# Designing a minibinder for an ArsR-type helix-turn-helix domain

How does a small helical protein grip a surface where charged, polar and aromatic groups sit side by side? The target, an HTH arsR-type domain-containing protein from Bacillota, poses this problem. Its site combines arginines and lysines with acidic residues, a tyrosine ring and a stretch of small polar side chains. Covering such groups displaces water, so a binder has to offer suitable partners in return.

Target sequence: MERDYRAAARVFKALCDPKRLAILEELRGGEKCACVLQEPMELTQSGLSYHMKVLCESGLVESRQEGKWTHYQLSRTGRDYAVKLLLELTTPVTEQGTPLE

Starting minibinder, 72 residues: MSKKERLIELLEKFKAGGAKNMSPNDFDETDDLIAKVFKEDPEESAEIADAYDDVILEFDADYMKYLKKKKQ

In silico complex, binder last:
């Protein structure tokens, strides 16, 4: 089985920051625009934009452009990929490649 | 020099010496380039995020401190 470790690493890198985890928590309440996210996170405008780019590139967050406004929401597909990735990478296999449990 | 190359130069300067190594112009230019590079070029921004995520996070925290002092 071939795996794109660079893409996989981006998922885990996106999760490896307290500010990005807090952003994900805010998005559990639904789709939000960048302005709504920025104030509670105590980030500069460029800092928020950077974090959101990292989260979107990981697949965990989706963006939607509405005129001048960018809106963000959690991605179900991205979450499912991340969960599957973690399980596959951490589940031991038999000598024949069958998952143990 | 491209925006990507200049941003990398400034991030390396910050990595080497922290906030003390950054003039006010360095601070403002770095912030501006972060905004522009990550908005304008998704392929280049992915490479920089891969290599400099921890540096950018530290820079943003110090830039917030700089902005607070500048307001006073």

All the structures and binding outcomes here come from computation, and none from measurement. Each variant is made from the reference, meaning the best design so far, and is compared with it.

## The middle of helix 3, opposite target Tyr50

Is the binder's Asp53Leu variant a gain, a loss or neutral for binding? A predicted loss. Binder Asp53, in helix 3, forms a salt bridge with target Arg20 and both hydrogen-bonds to and rests against target Tyr50. With leucine there, the binder has no reliable placement on the target. Leucine is similar in shape but offers neither charge nor hydrogen bonds, which suggests that the carboxylate matters.

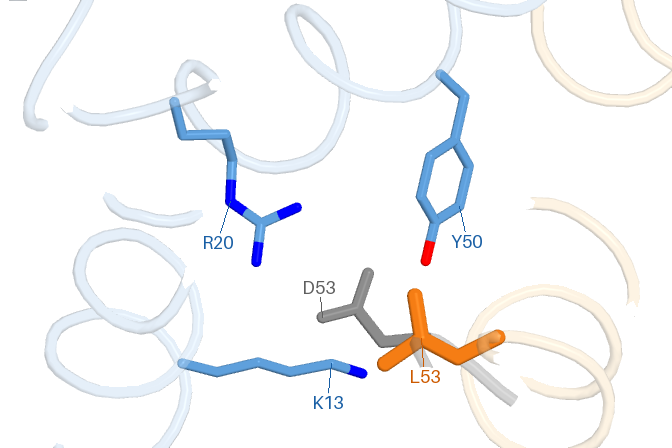
Binder Asp53Leu, with the old side chain in gray, the new one in orange, and target Lys13, Arg20 and Tyr50 in blue. Each close-up shows one of several predicted models, with close polar atoms joined by dashes; a bond that most other predictions lack is treated as absent in the text.

If you try Ile56Gln and Leu57Gly together, what outcome do you anticipate? A decline in predicted binding. In the reference, binder Ile56 lies against target Tyr50, and its helix 3 neighbor Leu57 against target Asp17 and His51. The variant's position on the target is uncertain. Glutamine makes a nonpolar contact polar, while glycine removes a side chain and tends to loosen helices, so either could be responsible.

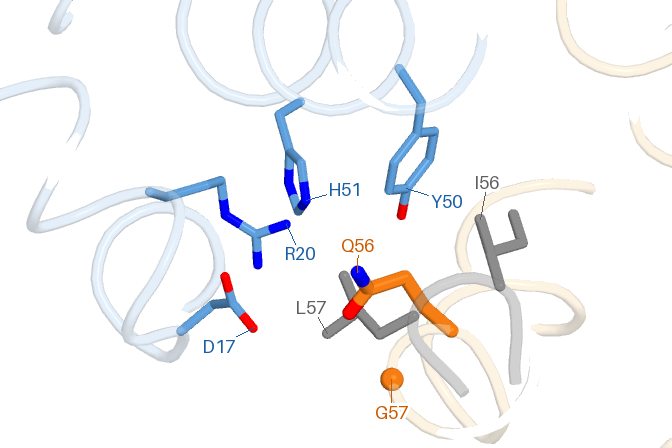
Binder Ile56Gln and Leu57Gly, laid onto the earlier design's pose, with target Asp17, Arg20, Tyr50 and His51.

Up, down or flat: how does Ala49Leu with Asp53Ser affect binding? Down, by prediction. Binder Ala49 and Asp53 sit one helical turn apart, and both touch target Tyr50. The variant yields no dependable complex. Serine cannot keep the salt bridge to target Arg20, and leucine may crowd the tyrosine, but their effects cannot be separated.

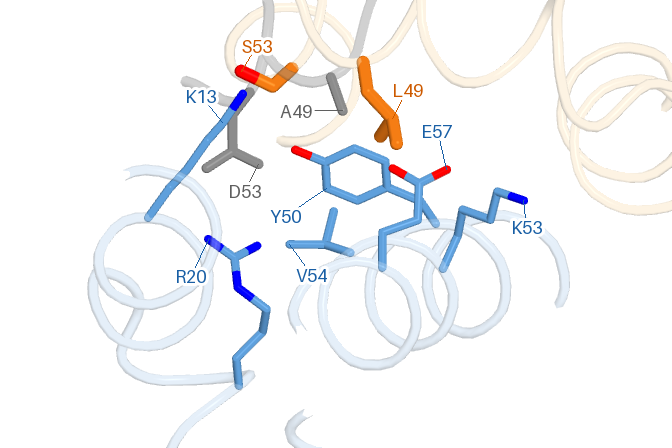
Binder Ala49Leu and Asp53Ser among target Lys13, Arg20, Tyr50, Lys53, Val54 and Glu57.

Would you label Asp31Glu with Asp53Glu a gain, a loss or neutral? A loss in computed binding. Binder Asp31, in helix 2, hydrogen-bonds to target Ser46, while Asp53 links target Arg20 and Tyr50. Both substitutions keep the charge and add one methylene group, yet no convincing bound arrangement emerges. Reach probably matters at one or both positions.

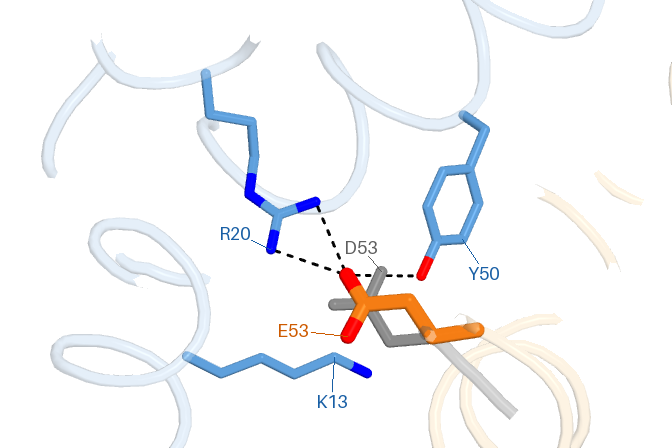
The binder's Asp53Glu substitution with target Lys13, Arg20 and Tyr50.

What do you expect from Leu57Glu in the binder? A large improvement in predicted binding, and this variant becomes the reference. Leucine rests against target Asp17 and His51. Glutamate gives up that packing and puts its negative charge near Asp17, which would ordinarily be unfavorable, so the contacts do not explain the result. One possibility is that this polar region, which also holds target Lys19 and Arg20, suits an acid better than a hydrocarbon, although no salt bridge from the new side chain appears.

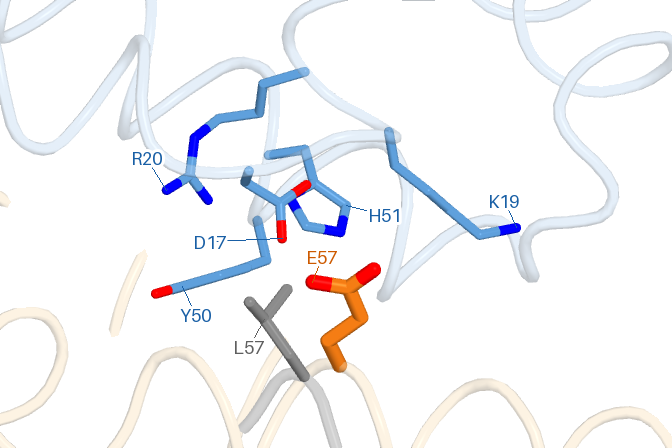
Binder Leu57Glu with target Asp17, Lys19, Arg20, Tyr50 and His51.

## The target helix bearing Ser46 and Tyr50

Does binding go up, go down or stay flat with Asp28Glu and Ala35Val, both in binder helix 2? Up, in the prediction, and both join Leu57Glu in the reference. Position 28 makes no lasting contact with the target as either acid. Ala35 only grazes target Ser46, whereas the larger valine settles against it. That closer fit is a plausible cause, though neither substitution is tested alone.

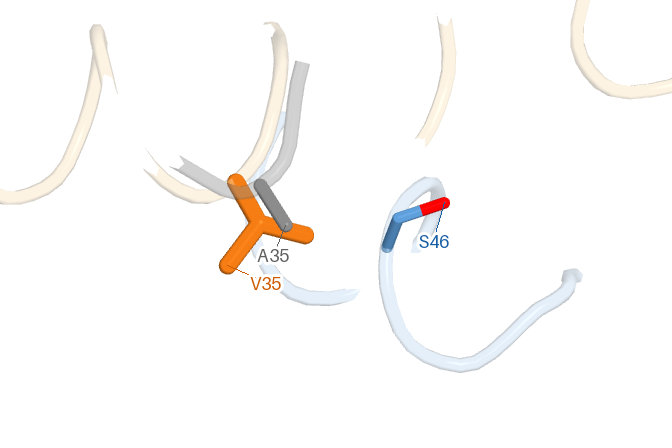
Binder Ala35Val beside target Ser46.

Is Asp53Glu on its own a gain, a loss or neutral? A predicted loss. Binder Asp53 holds target Arg20 and Tyr50 despite the nearby negative charge of target Asp17. Glutamate pairs with target Lys13 instead and touches Tyr50 without the hydrogen bond. The binder shifts, and its Asp31 picks up hydrogen bonds to target Gln45 and the backbone of Ser46. The longer acid seems unable to reproduce the geometry of aspartate.

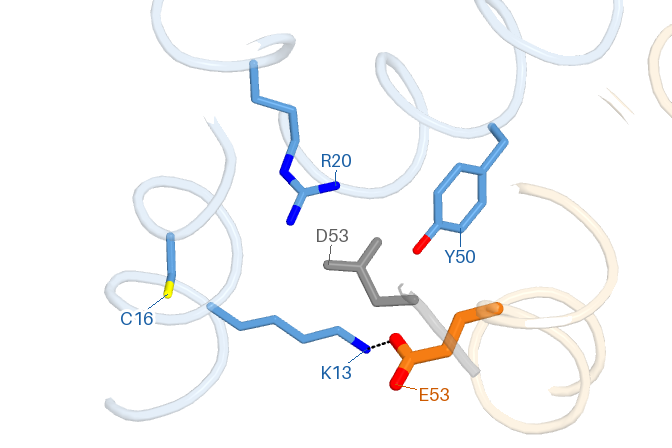
Binder Asp53Glu with target Lys13, Cys16, Arg20 and Tyr50.

If you make Ile56Tyr in the binder, what happens to binding? A steep decline is predicted. Either side chain lies against target Tyr50, but the surroundings change. Binder Ala49 loses its contact with that ring and Asp53 its salt bridge to target Arg20, while Asp31 gains bonds to target Gln45 and Ser46. The long, hydroxyl-tipped side chain may seat helix 3 less well, although these changes do not establish the cause.

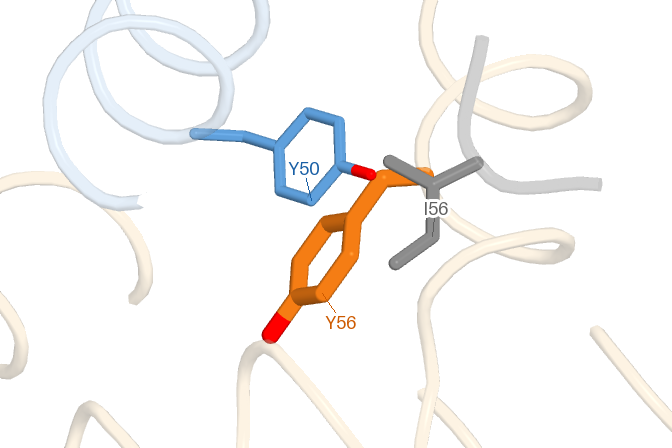
Binder Ile56Tyr next to target Tyr50.

## The target's Thr44 loop and the adjoining helix

Up, down or flat for Asp60Phe? Predicted binding goes down. Binder Asp60, farther along helix 3, nestles against target Thr44 and Gly47, hydrogen-bonding to the backbone of both and to the threonine side chain. Phenylalanine instead lies across target Ser46, Gly47 and Tyr50, and binder Tyr63 loses touch with Thr44. Backbone hydrogen bonds appear elsewhere, from binder Phe38 to target Lys53 and from binder Asp50 to target Lys13. A carboxylate suits the exposed backbone amides where a helix begins, and the ring's packing apparently cannot replace it.

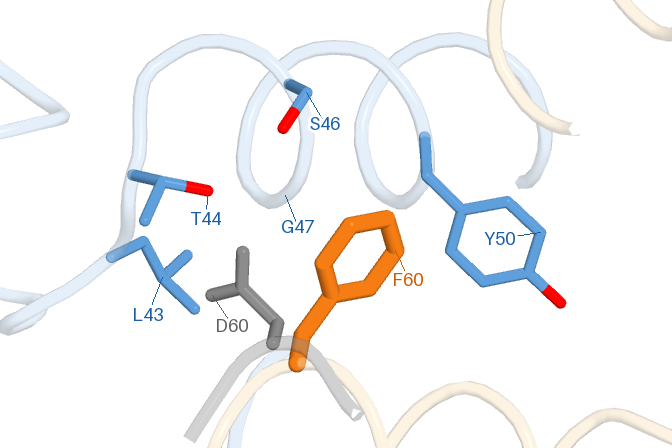
Binder Asp60Phe with target Leu43, Thr44, Ser46, Gly47 and Tyr50.

How would you class Asp60Phe combined with Met64Ala: gain, loss or neutral? A large loss in modelled binding. Phenylalanine again trades hydrogen bonds for packing. Binder Met64 spreads over target Glu42, Leu43 and Thr44, whereas alanine scarcely reaches Thr44. Binder Ala49 also leaves target Tyr50. Since the pair fares worse than Asp60Phe alone, methionine's cover of the loop probably contributes.

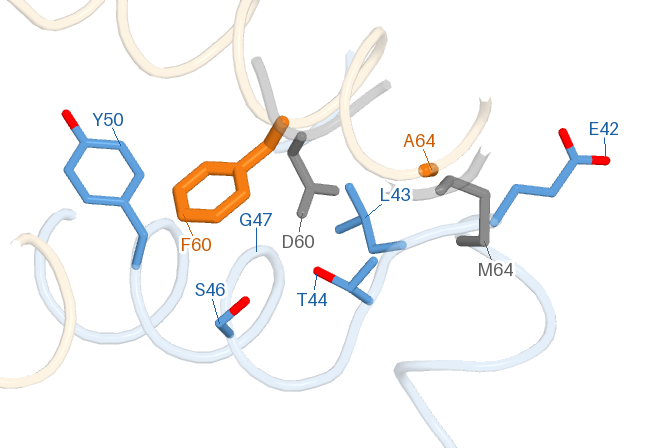
Binder Asp60Phe and Met64Ala with target Glu42, Leu43, Thr44, Ser46, Gly47 and Tyr50.

What would you anticipate from Asp53Ile together with Leu67Val? A sharp decline in predicted binding. Isoleucine cannot make binder Asp53's polar links to target Arg20 and Tyr50, and the variant cannot be placed with any certainty. Binder Leu67, near the end of helix 3, merely brushes target Thr44 in the reference. Position 53 is therefore the likelier cause, though the valine may share the blame.

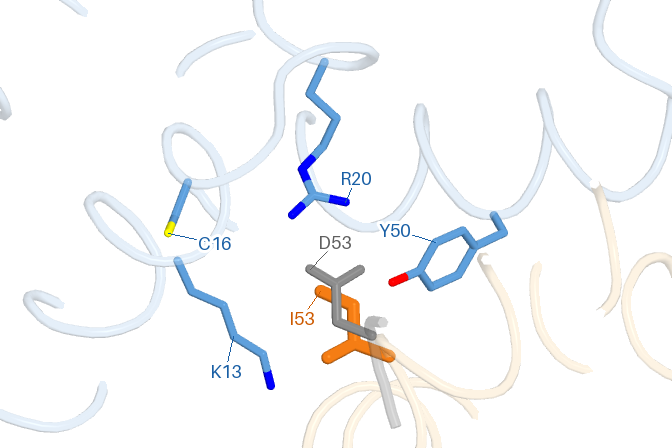
Binder Asp53Ile with target Lys13, Cys16, Arg20 and Tyr50.

Does Ile56Met move binding up or down, or leave it flat? Down, as computed. Methionine touches target Tyr50 as binder Ile56 does, so the contacts offer no explanation. Isoleucine is branched and less flexible, and it may present a steadier surface to the ring.

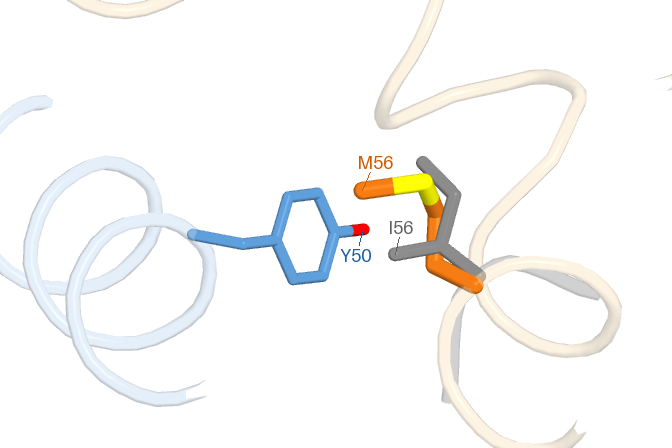
Binder Ile56Met beside target Tyr50.

Gain, loss or neutral: where does Glu43Asp with Ile56Phe fall? Neutral, with predicted binding about the same, and neither substitution is kept. Binder Glu43, early in helix 3, skims target Arg10, while the shorter aspartate has no regular partner. Phe56 keeps the contact with target Tyr50. Binder Asp53 loses its salt bridge to target Arg20 but also its closeness to Asp17, and Met64 leaves target Glu42. Meanwhile, binder Asp31 gains bonds to target Gln45 and Ser46.

Much of this also happens with Ile56Tyr, so the broken salt bridge alone cannot explain that variant's steep decline. The tyrosine hydroxyl may be the difference, but Glu43Asp clouds the comparison.

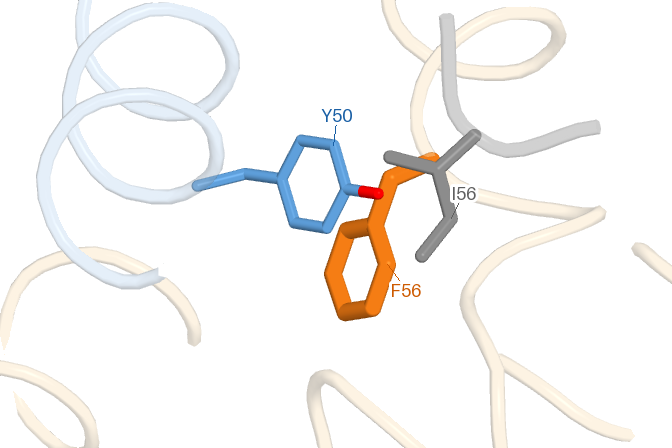
Binder Ile56Phe beside target Tyr50.

If you try Ser45Thr and Asp60Glu, what outcome do you expect? A large decline in computed binding. Binder Ser45, in helix 3, lightly touches target Lys53 and Glu57, and threonine retains only the faint Lys53 contact. Glu60 hydrogen-bonds to target Thr44 and Ser46 but loses aspartate's bonds to the backbone of Thr44 and Gly47. Elsewhere, binder Phe38 and Glu40 gain backbone hydrogen bonds with target Lys53, and Pro42 meets target Glu57. As with Asp60Phe, the lost bonds at the start of the target helix may be costly, though Asp60Glu is not isolated here.

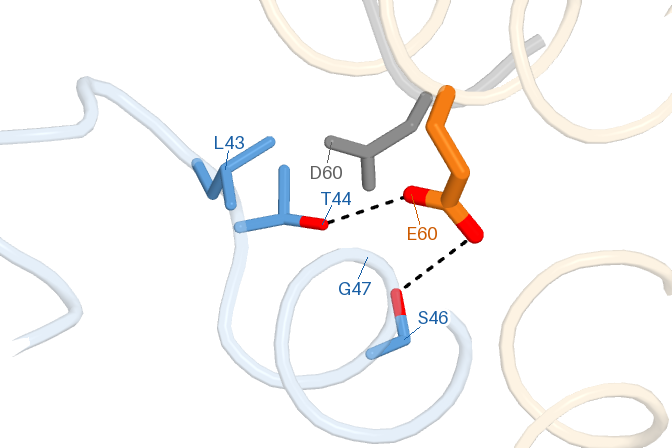
Binder Asp60Glu with target Leu43, Thr44, Ser46 and Gly47.

## The charged surfaces around target Tyr50

Up, down or flat: what does returning to leucine with binder Glu57Leu do? Predicted binding goes far down. Leucine removes the like-charge pairing with target Asp17 and lies against Asp17, Tyr50 and His51, which looks favorable locally. However, binder Asp50 switches its salt bridge from target Lys13 to Arg10, and Asp60 loses its bond to the backbone of target Thr44. Glutamate may therefore act through the seating of the whole helix. The predictions prefer it in both directions of the exchange, even though leucine packs more.

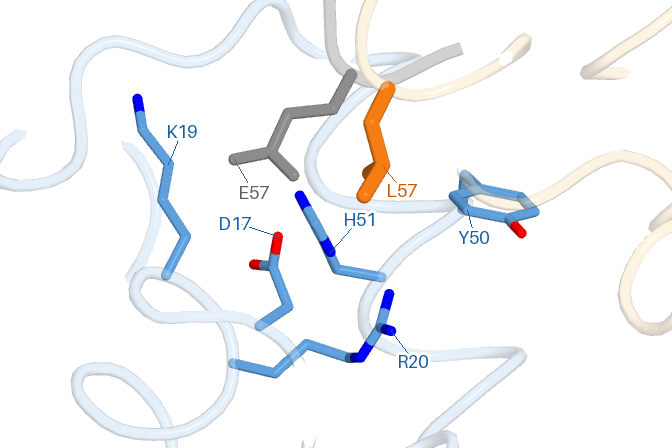
Binder Glu57Leu with target Asp17, Lys19, Arg20, Tyr50 and His51.

Would you call Ala46Met a gain, a loss or neutral? A predicted gain, and it is carried into the reference. Binder Ala46, in helix 3, hardly reaches target Arg10 and Glu57. Methionine fits against both and against target Val54. Binder Pro42 also comes to rest on target Glu57, and Asp50 adds a salt bridge to target Arg10. The flexible, nonpolar side chain probably fills spare room between the valine and the carbon stems of the charged residues.

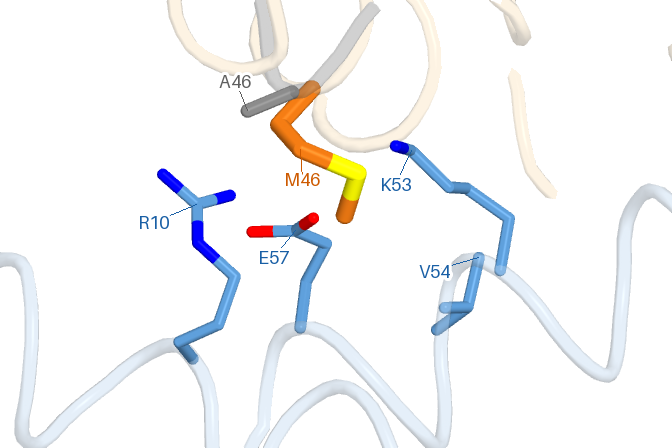
Binder Ala46Met among target Arg10, Lys53, Val54 and Glu57.

What do you anticipate from Ala49Trp, one turn along the same helix? A severe decline in predicted binding. The methyl group of binder Ala49 already meets target Tyr50, and with tryptophan no trustworthy complex is found. There is probably too little room for a large side chain, a reading that also fits the earlier variant containing Ala49Leu.

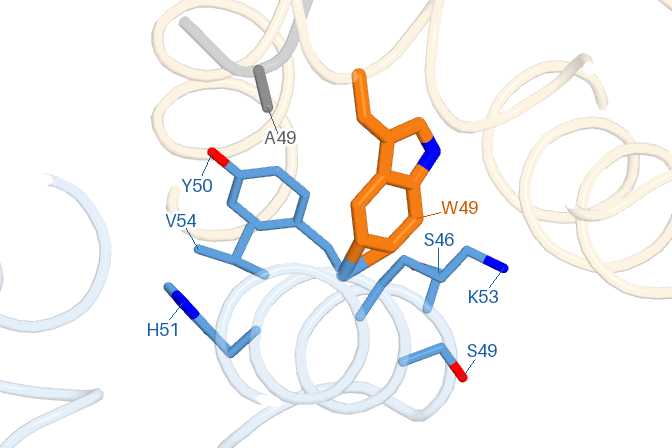
Binder Ala49Trp with target Ser46, Ser49, Tyr50, His51, Lys53 and Val54.

Is binding up, down or flat after Phe38Ser? Down, according to the prediction. Binder Phe38 reaches from helix 2 to lean on target Tyr50. Serine loses that contact and gains a backbone hydrogen bond with target Lys53, while binder Pro42 parts from target Glu57. The new bond apparently does not repay the lost packing.

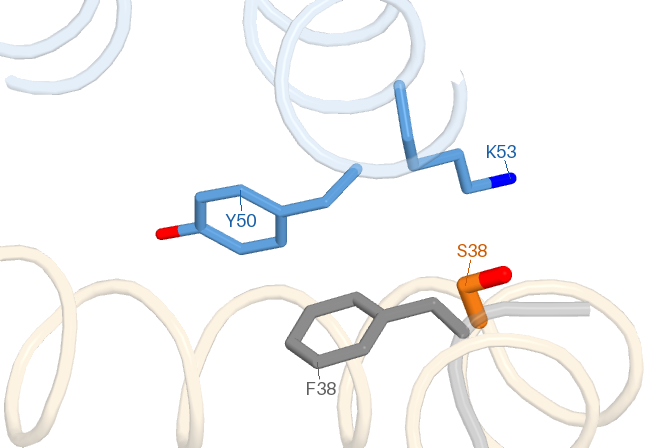
Binder Phe38Ser with target Tyr50 and Lys53.

In the present reference, is Asp53Leu a gain, a loss or neutral? A large predicted loss. Leucine takes a negative charge away from target Asp17's vicinity, but it can form neither the salt bridge to target Arg20 nor the hydrogen bond to Tyr50. As in the starting design, the substitution leaves the binder without a well-defined position. The gains elsewhere do not seem to make this aspartate dispensable.

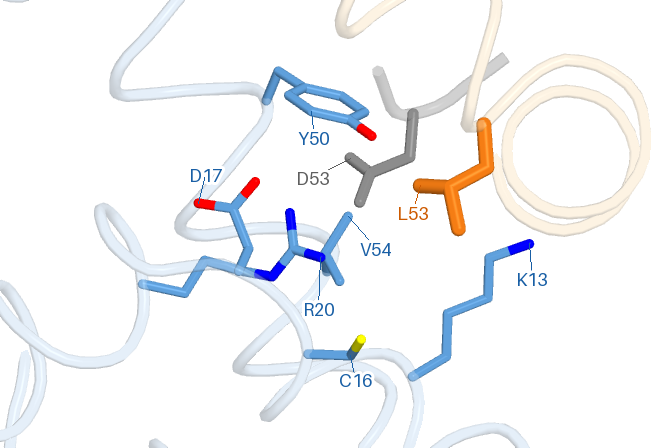
Binder Asp53Leu with target Lys13, Cys16, Asp17, Arg20, Tyr50 and Val54.

## The interface as a whole

The best design carries Asp28Glu, Ala35Val, Ala46Met and Leu57Glu. It is predicted to bind far better than the starting design, and its interface is modelled with confidence.

Final sequence: MSKKERLIELLEKFKAGGAKNMSPNDFEETDDLIVKVFKEDPEESMEIADAYDDVIEEFDADYMKYLKKKKQ

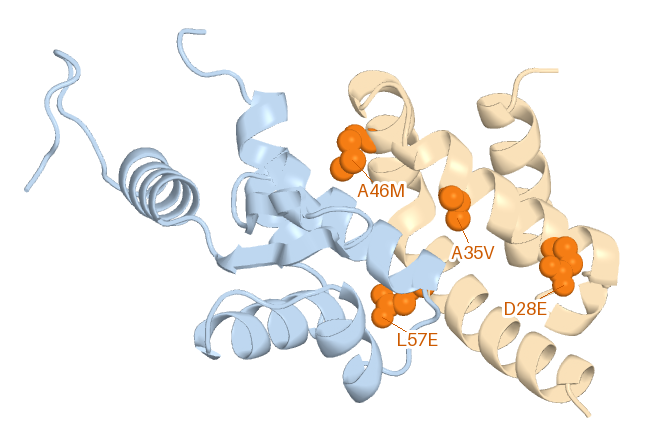
The final complex, with the target in pale blue, the binder in pale orange and the side chains that differ from the start as orange spheres.

The predictions favor a binder whose helix 3 places short acids precisely. Asp53 links target Arg20 and Tyr50, and Asp60 meets the target backbone at Thr44 and Gly47. Every variant replacing either fares worse, even with glutamate. Binder Asp50, never varied, pairs with target Arg10 and Lys13. At binder position 57, glutamate is strongly preferred to leucine, for reasons its own contacts leave open.

Around these acids, the predictions favor nonpolar side chains sized to the available space. Target Tyr50 is surrounded by the binder's aromatic Phe38, small Ala49 and branched Ile56, with phenylalanine tolerated at 56 alongside Glu43Asp. Methionine suits binder position 46, against target Arg10, Val54 and Glu57, and position 64, along the target's Thr44 loop. Binder Val35 adds contact with target Ser46, though its benefit is seen only together with Glu28.

To preserve predicted binding to this target, avoid lengthening or neutralizing the binder's aspartates at 53 and 60, adding bulk at 49, placing tyrosine or methionine at 56, restoring leucine at 57, or trimming the side chains at 38 and 64.